Minibinder variants against a Bet v I/Major latex protein domain

The target is a Bet v I/Major latex protein domain-containing protein from rosids.

Target sequence: MSLFGKVEADVEIKAPAEKFHEIVSCRPHHISNVSPGVIQGCALHEGDWGNENSVINWDYVHDGKAKVAKEIIEAIDKENNSVTFKVIEGDLMEEYKNIKITIQATPKGEGSLVHWTIEYEKLHENIVEPNTLLQLALDLSKDLDAHLVQA

Starting binder sequence: MRIRIRIERNGDGTYTLTIDYDDGEIYVRLRITQQFRSPRDLARLRRAARRYVRFFRRLARRRRRRQ

Co-folded model of the target and the binder:
Amino acid sequence: MSLFGKVEADVEIKAPAEKFHEIVSCRPHHISNVSPGVIQGCALHEGDWGNENSVINWDYVHDGKAKVAKEIIEAIDKENNSVTFKVIEGDLMEEYKNIKITIQATPKGEGSLVHWTIEYEKLHENIVEPNTLLQLALDLSKDLDAHLVQA
Amino acid sequence: MRIRIRIERNGDGTYTLTIDYDDGEIYVRLRITQQFRSPRDLARLRRAARRYVRFFRRLARRRRRRQ
Repeated sequence: MSLFGKVEADVEIKAPAEKFHEIVSCRPHHISNVSPGVIQGCALHEGDWGNENSVINWDYVHDGKAKVAKEIIEAIDKENNSVTFKVIEGDLMEEYKNIKITIQATPKGEGSLVHWTIEYEKLHENIVEPNTLLQLALDLSKDLDAHLVQA
Repeated sequence: MRIRIRIERNGDGTYTLTIDYDDGEIYVRLRITQQFRSPRDLARLRRAARRYVRFFRRLARRRRRRQ
């Protein structure tokens, strides 16, 4: 029986990779104004915005239900436009012992490719993969894209 | 609109389900990688595939109605 897995989603956007990376890594507290149907809030619990090892509280929506997550910014790689969040508290911990989300934006053509990765360890075999990733990745990426291409 | 689905065995004892969605404006690739320990694991991956195909078909219908 396998408790470890990975879900990835690649979403094409029109905005520059650096702009997408900057908002998700350095100003995630702005996201609730851009994608309120997905992210209802983002508050700093410890540290500073844009810094590794800072701790962020998220309020988000999944299947029409309000949910919460507390995450550590585990890594920010500005050279590769990548950020990794490790979940330490919240609704996801009811199903997963370990779960990390990595978001990387890469130039592609005239726009960018946003690569979302969830790496996880389930609490037990009956847990399904974290299917929240696809809905969240698509909706959030498209809302952020529309915002960022407005000049 | 095109949806392509494949399941591939990797060299490390895992399987990857890949679903590509392309409607000319939105391009999404979903990959789910799982350790294969028993036939139940492959059955779970196939069920996930059906779930995500339904999701993408619903997405495609909503986008067409926008016009």

All structures and binding changes described here are computational predictions, not experimental observations.

1. L30V shortens a side chain on the binder's third strand that packs against L134 in a target helix. Following this mutation, the complex shows impaired predicted binding. V30 still reaches target L134, but the smaller residue probably fills the hydrophobic space less well. The starting design remains the current lead.

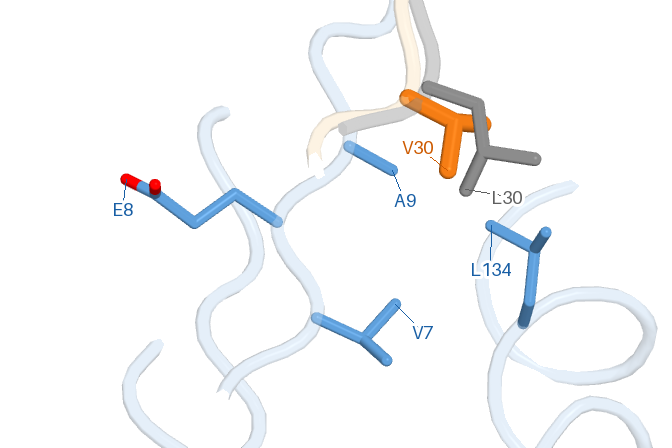
L30V near target V7, E8, A9 and L134, with the old side chain in gray, the new one in orange and target residues in blue. Each close-up shows one of several predicted models, with close polar atoms joined by dashes; a bond that most other predictions lack is treated as absent in the text.

2. G11D puts an acid in a binder loop, where the glycine has no steady contact with the target. G11D vs. the current lead: about equivalent in predicted binding. The aspartate also stays clear of the target, which likely explains the tolerance. It is not carried forward.

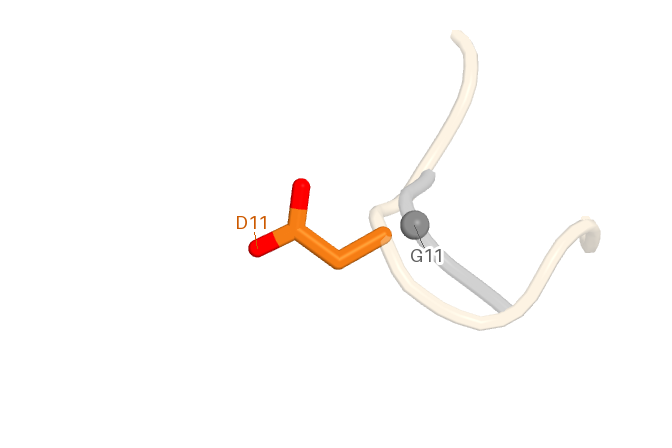
G11D, with no target residue close enough to be drawn.

3. R37F and R51K replace a loop arginine that packs on target M1 and a helix arginine that forms a salt bridge with target E129. When introduced together, they greatly impair predicted binding. Neither new residue holds a steady contact, the binder shifts, and its R40 loses a salt bridge to target E125. Binder R44 picks up target E129, apparently without making up the difference. The two mutations cannot be judged separately, and both are discarded.

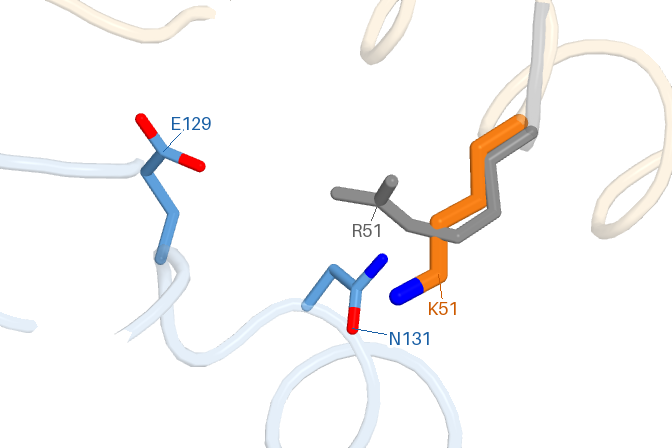
R51K with target E129 and N131.

4. R44Q neutralizes a binder helix residue that forms a salt bridge with target E125. This variant is a keeper, predicted to bind the target better. Q44 hydrogen-bonds to target K122 and the backbone of E125. A neutral amide may suit this mixed-charge patch because it can both donate and accept hydrogen bonds without repelling the lysine. The R44Q binder becomes the current lead.

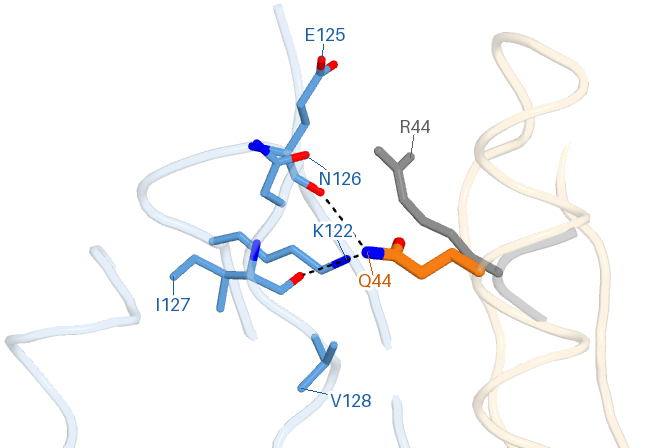
R44Q with target K122, E125, N126, I127 and V128.

5. Y52H changes a binder helix tyrosine that hydrogen-bonds to target E129 and packs on E129, N131 and L134. Flagging Y52H as probably much looser than the current lead in the model. H52 keeps the hydrogen bond and most of the packing, so its own contacts hardly explain the drop. Nearby, binder F55 and F56 lose target L134 and Q44 loses target K122, suggesting that this particular lead accommodates the smaller ring poorly. Y52 stays.

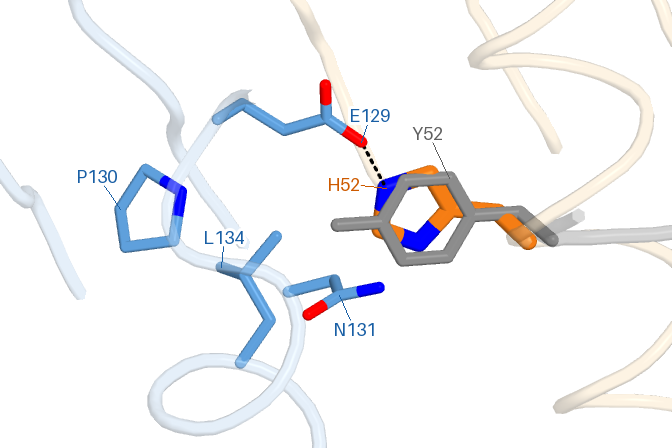
Y52H with target E129, P130, N131 and L134.

6. L30I and A48Q alter a strand leucine that now only grazes target V7, E8, A9 and L134, and a helix alanine just within reach of target E129. Following these mutations, the complex shows severely impaired predicted binding. I30 packs on target A9 and L134, and Q48 hydrogen-bonds to target E129 and N131. However, the binder shifts, and its I32 and Q44 lose target E129 and K122, respectively. Either the new branching or the added bulk could disturb the fit, and neither mutation is kept.

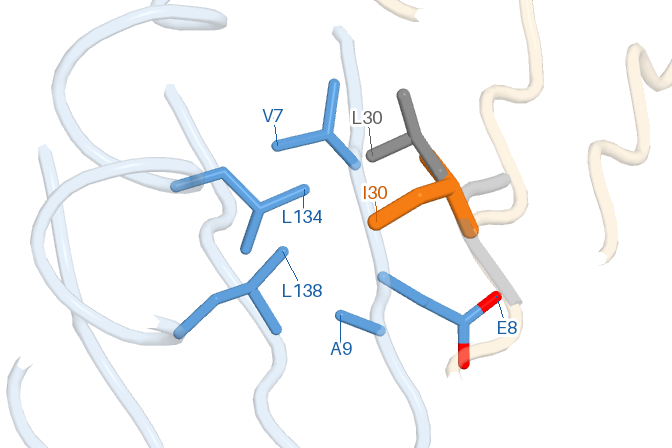
L30I with target V7, E8, A9, L134 and L138.

7. Y52F removes the hydroxyl through which the binder's tyrosine hydrogen-bonds to target E129. Y52F vs. the current lead: much weaker predicted binding. The ring still packs on target E129, N131 and L134, but the hydrogen bond is gone, and binder I32, Q44 and F55 each lose a contact. This suggests that the position needs a polar group as well as a ring. The lead is unchanged.

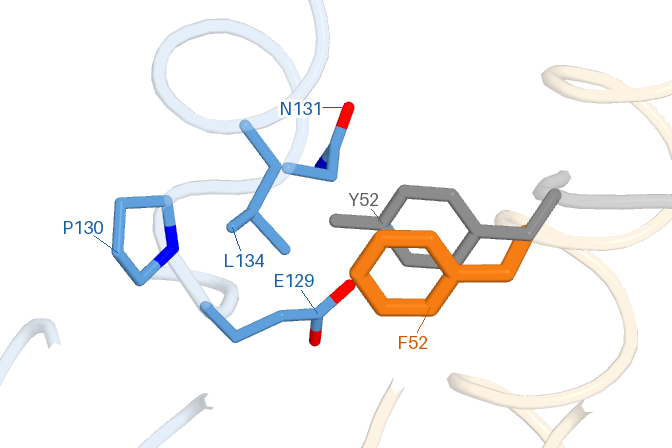
Y52F with target E129, P130, N131 and L134.

8. Y27W enlarges a third-strand residue that packs on target E12, while R63L replaces a helix arginine with no steady target contact. When introduced into this binder, the pair improves predicted binding. W27 spreads over target D10, E12 and L113 and forms a backbone hydrogen bond with E12, extending the strand pairing. L63 packs on target K142, presumably along its aliphatic stem. Binder V28, F55 and F56 gain packing, although Q44 loses its hydrogen bonds and I26 loosens from target K142. Broader nonpolar contact is a plausible cause, but neither mutation can be credited alone. Both join R44Q in the current lead.

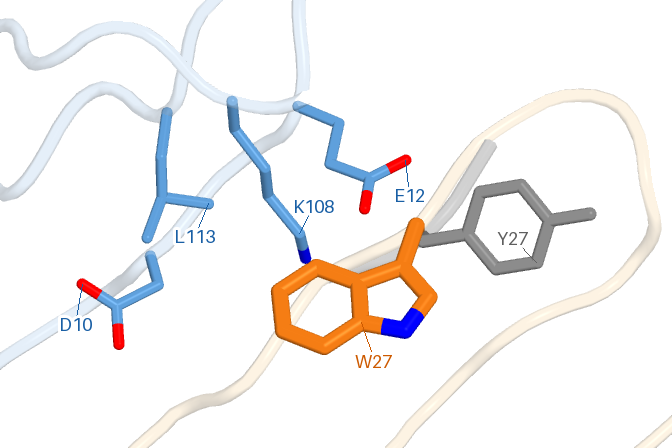
Y27W with target D10, E12, K108 and L113.

9. Y52H and F55Y change two binder helix aromatics: Y52, which contacts target E129, N131 and L134, and F55, which packs on target Q135, L138 and D139. This variant is one to drop, with worse predicted binding. H52 trades its hydrogen bond to target E129 for one to Q135, and Y55 adds bonds to target D139 and the Q135 backbone. Binder I32 and R51 also lose target E129, so the new bonds may come at the expense of the grip on that glutamate.

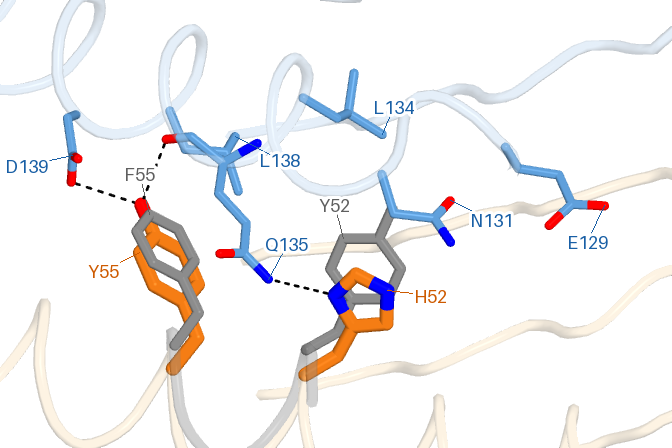
F55Y and Y52H with target E129, N131, L134, Q135, L138 and D139.

10. F55Y alone adds a hydroxyl to the binder ring lying on target Q135, L138 and D139. Flagging F55Y as probably indistinguishable from the current lead in predicted binding. Y55 keeps that packing and hydrogen-bonds to target Q135 and D139, but binder F56 and L59 lose target L138. The polar gains and packing losses may cancel. F55 is retained.

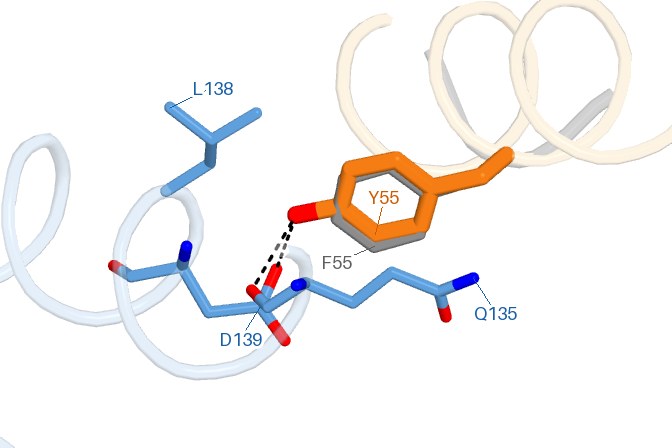
F55Y with target Q135, L138 and D139.

11. R31E and I32N alter the binder's third strand, where R31 pairs with the backbone of target E8 and forms salt bridges with E8 and D10, and I32 packs on target V7 and E129. Following these mutations, the complex shows impaired predicted binding. The binder docks differently, with E31 pairing with the backbone of target K6 and N32 hydrogen-bonding to target Y120 and E129. Charge repulsion and lost hydrophobic packing could both contribute. Neither mutation is kept.

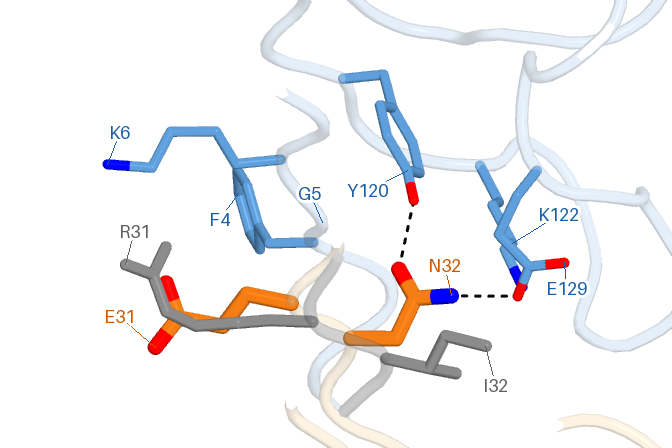
I32N and R31E with target F4, G5, K6, Y120, K122 and E129, the old binder laid onto the new pose.

12. R31E and F55M reverse the binder charge facing target E8 and D10 and remove the ring on target Q135, L138 and D139. This pair vs. the current lead: far weaker predicted binding. E31 again pairs with target K6 and has no salt bridges, M55 packs only on target N131, and binder W27 loses its backbone bond to target E12. The strand and helix contacts both seem to suffer, though the share of each mutation is unknown. The lead stands.

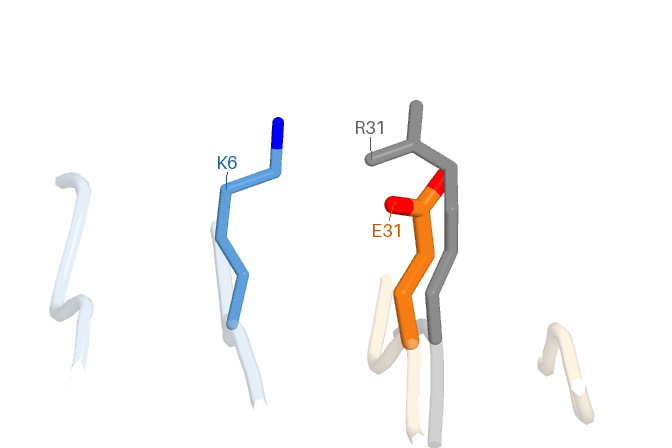
R31E with target K6, the old binder laid onto the new pose.

13. R31N on its own puts a short, neutral amide in place of the binder arginine bridging target E8 and D10. When introduced into this binder, it sharply impairs predicted binding. N31 preserves the backbone hydrogen bond to target E8 but cannot form the salt bridges, and binder R37 loses its bridge to target E125. Strand pairing alone appears insufficient, and the acidic pair likely calls for a long, positive side chain. R31 stays.

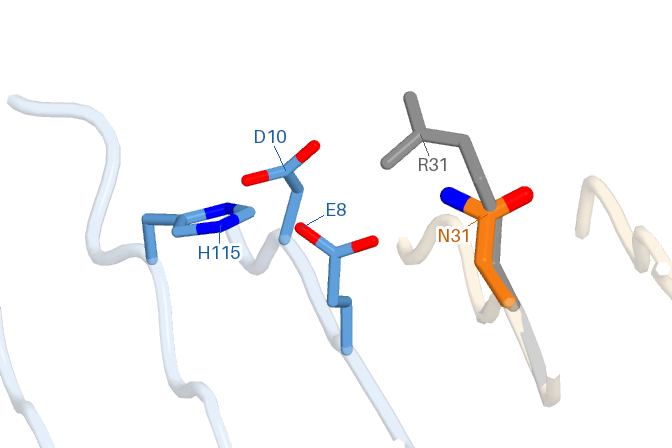
R31N with target E8, D10 and H115.

14. Y52H returns alone, now in the lead containing W27 and L63, where the tyrosine hydrogen-bonds to target E129 and packs on N131 and L134. This variant brings no real predicted gain or loss, and is not adopted. H52 keeps all those contacts, and binder Q44 regains target K122. The added packing in this lead may cushion a change that was costly in variant 5. Y52H and F55Y are thus each tolerated here, although their combination in variant 9 is predicted to weaken binding.

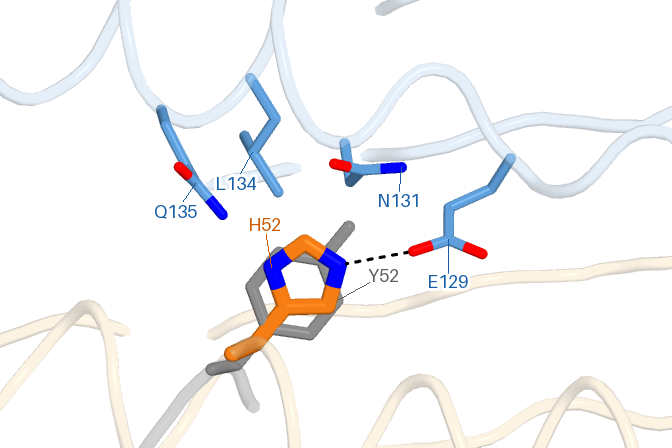
Y52H with target E129, N131, L134 and Q135.

15. Y52A cuts the same binder residue, with its contacts to target E129, N131 and L134, back to a methyl group. Flagging Y52A as probably much looser than the current lead, by prediction. A52 only brushes target N131, while binder L30 loses target L134 and F55 loses target L138. The ring likely supports the surrounding packing as well as placing a hydrogen-bonding group. The mutation is discarded.

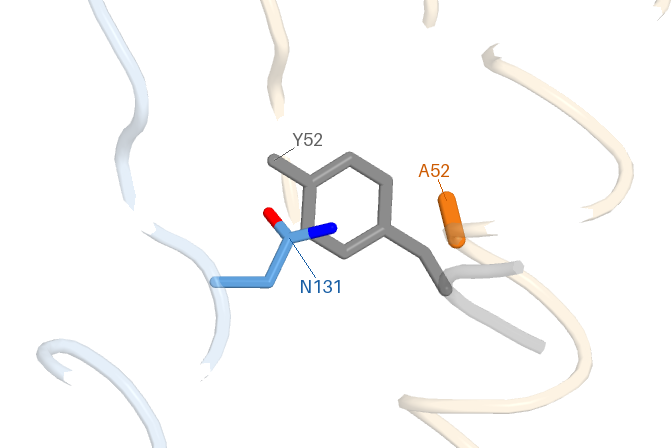
Y52A with target N131, the old binder laid onto the new pose.

16. E25R and R31M change a binder loop glutamate that skims target K142 and the arginine bridging target E8 and D10. Following these mutations, the complex shows greatly impaired predicted binding. R25 makes only slight contact with target D10, and the strand pairing slips: M31 bonds to the backbone of target K6, and W27 to D10 instead of E12. The outcome fits a need for positive charge at binder position 31, though E25R may contribute. Neither is kept.

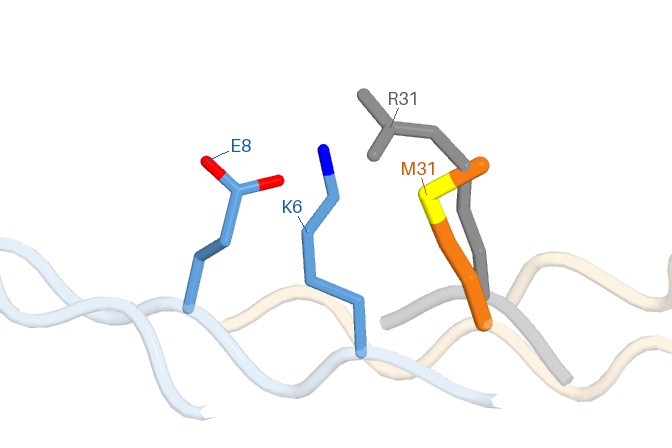
R31M with target K6 and E8, the old binder laid onto the new pose.

17. I26L swaps isomers at a binder loop position that has only marginal contact with target K142. I26L vs. the current lead: roughly equivalent predicted binding. L26 lightly touches target V11 and K142, and binder R66 gains contacts with target K142 and A146 without evident benefit. The position seems too peripheral for so mild a change to matter, and I26 is retained.

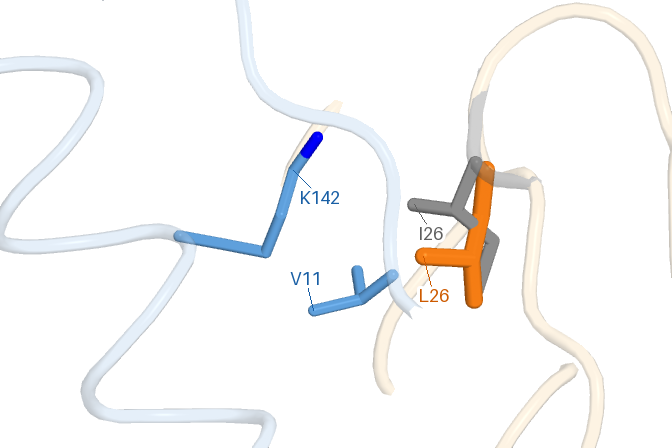
I26L with target V11 and K142.

18. R37H replaces the binder loop arginine that packs on target M1 and forms a salt bridge with E125. When introduced into this binder, it has little effect on predicted binding. H37 still packs on target M1 and exchanges the salt bridge for a hydrogen bond to the backbone of target S2, which may compensate. The lead does not change.

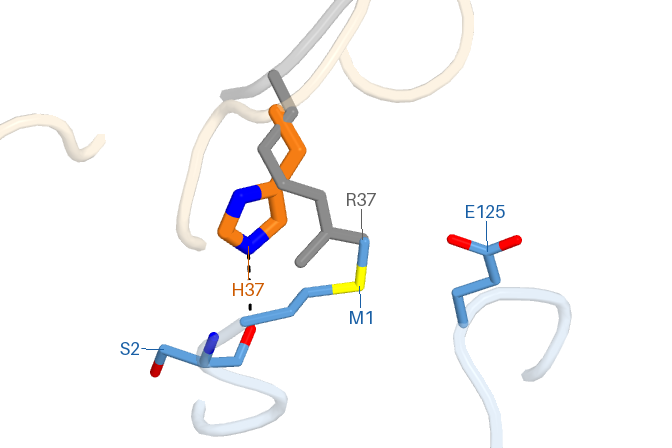
R37H with target M1, S2 and E125.

The best design overall comes from variant 8 and carries Y27W, R44Q and R63L. It is predicted to bind far better than the starting design, with a confidently modelled interface.

Final binder sequence: MRIRIRIERNGDGTYTLTIDYDDGEIWVRLRITQQFRSPRDLAQLRRAARRYVRFFRRLARRLRRRQ

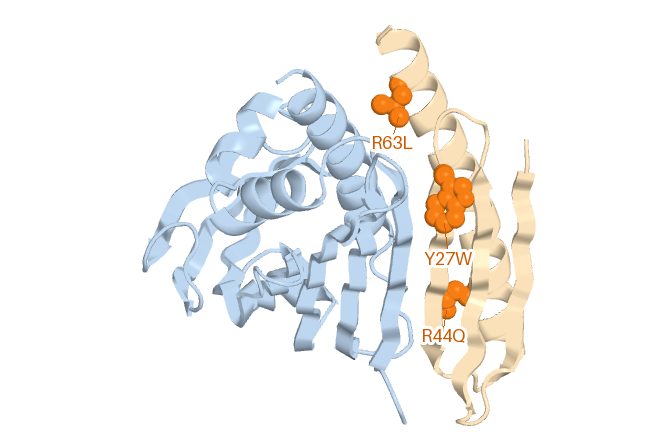
The final complex, with the target in pale blue, the binder in pale orange and the side chains that differ from the start as orange spheres.

The predictions favor a binder strand that pairs with the target backbone at K6, E8, D10 and E12. Arginine at binder position 31, facing target E8 and D10, is the clearest preference, since every variant lacking it fares worse. Leucine is preferred to valine at position 30, and I32 supplies hydrophobic contact with target V7.

On the binder helix, the predictions favor a hydrogen-bonding ring at position 52, beside target E129 and L134, with R51 also engaging E129. Tyrosine is the safest choice, as histidine depends on the background. Position 55 accepts phenylalanine or tyrosine and, with F56 and L59, covers target L138. Binder R62 and R66 meet the acidic D139 and D143 end of the target helix, though neither is varied here. Neutral glutamine is favored over arginine at position 44, and W27 and L63 are favored as a pair. Loop positions 11, 26 and 37 tolerate aspartate, leucine and histidine, respectively.

The changes to avoid are removing the positive charge at binder position 31, stripping the ring or polar group from position 52, and adding hydrogen bonds at the cost of the existing fit around target E129.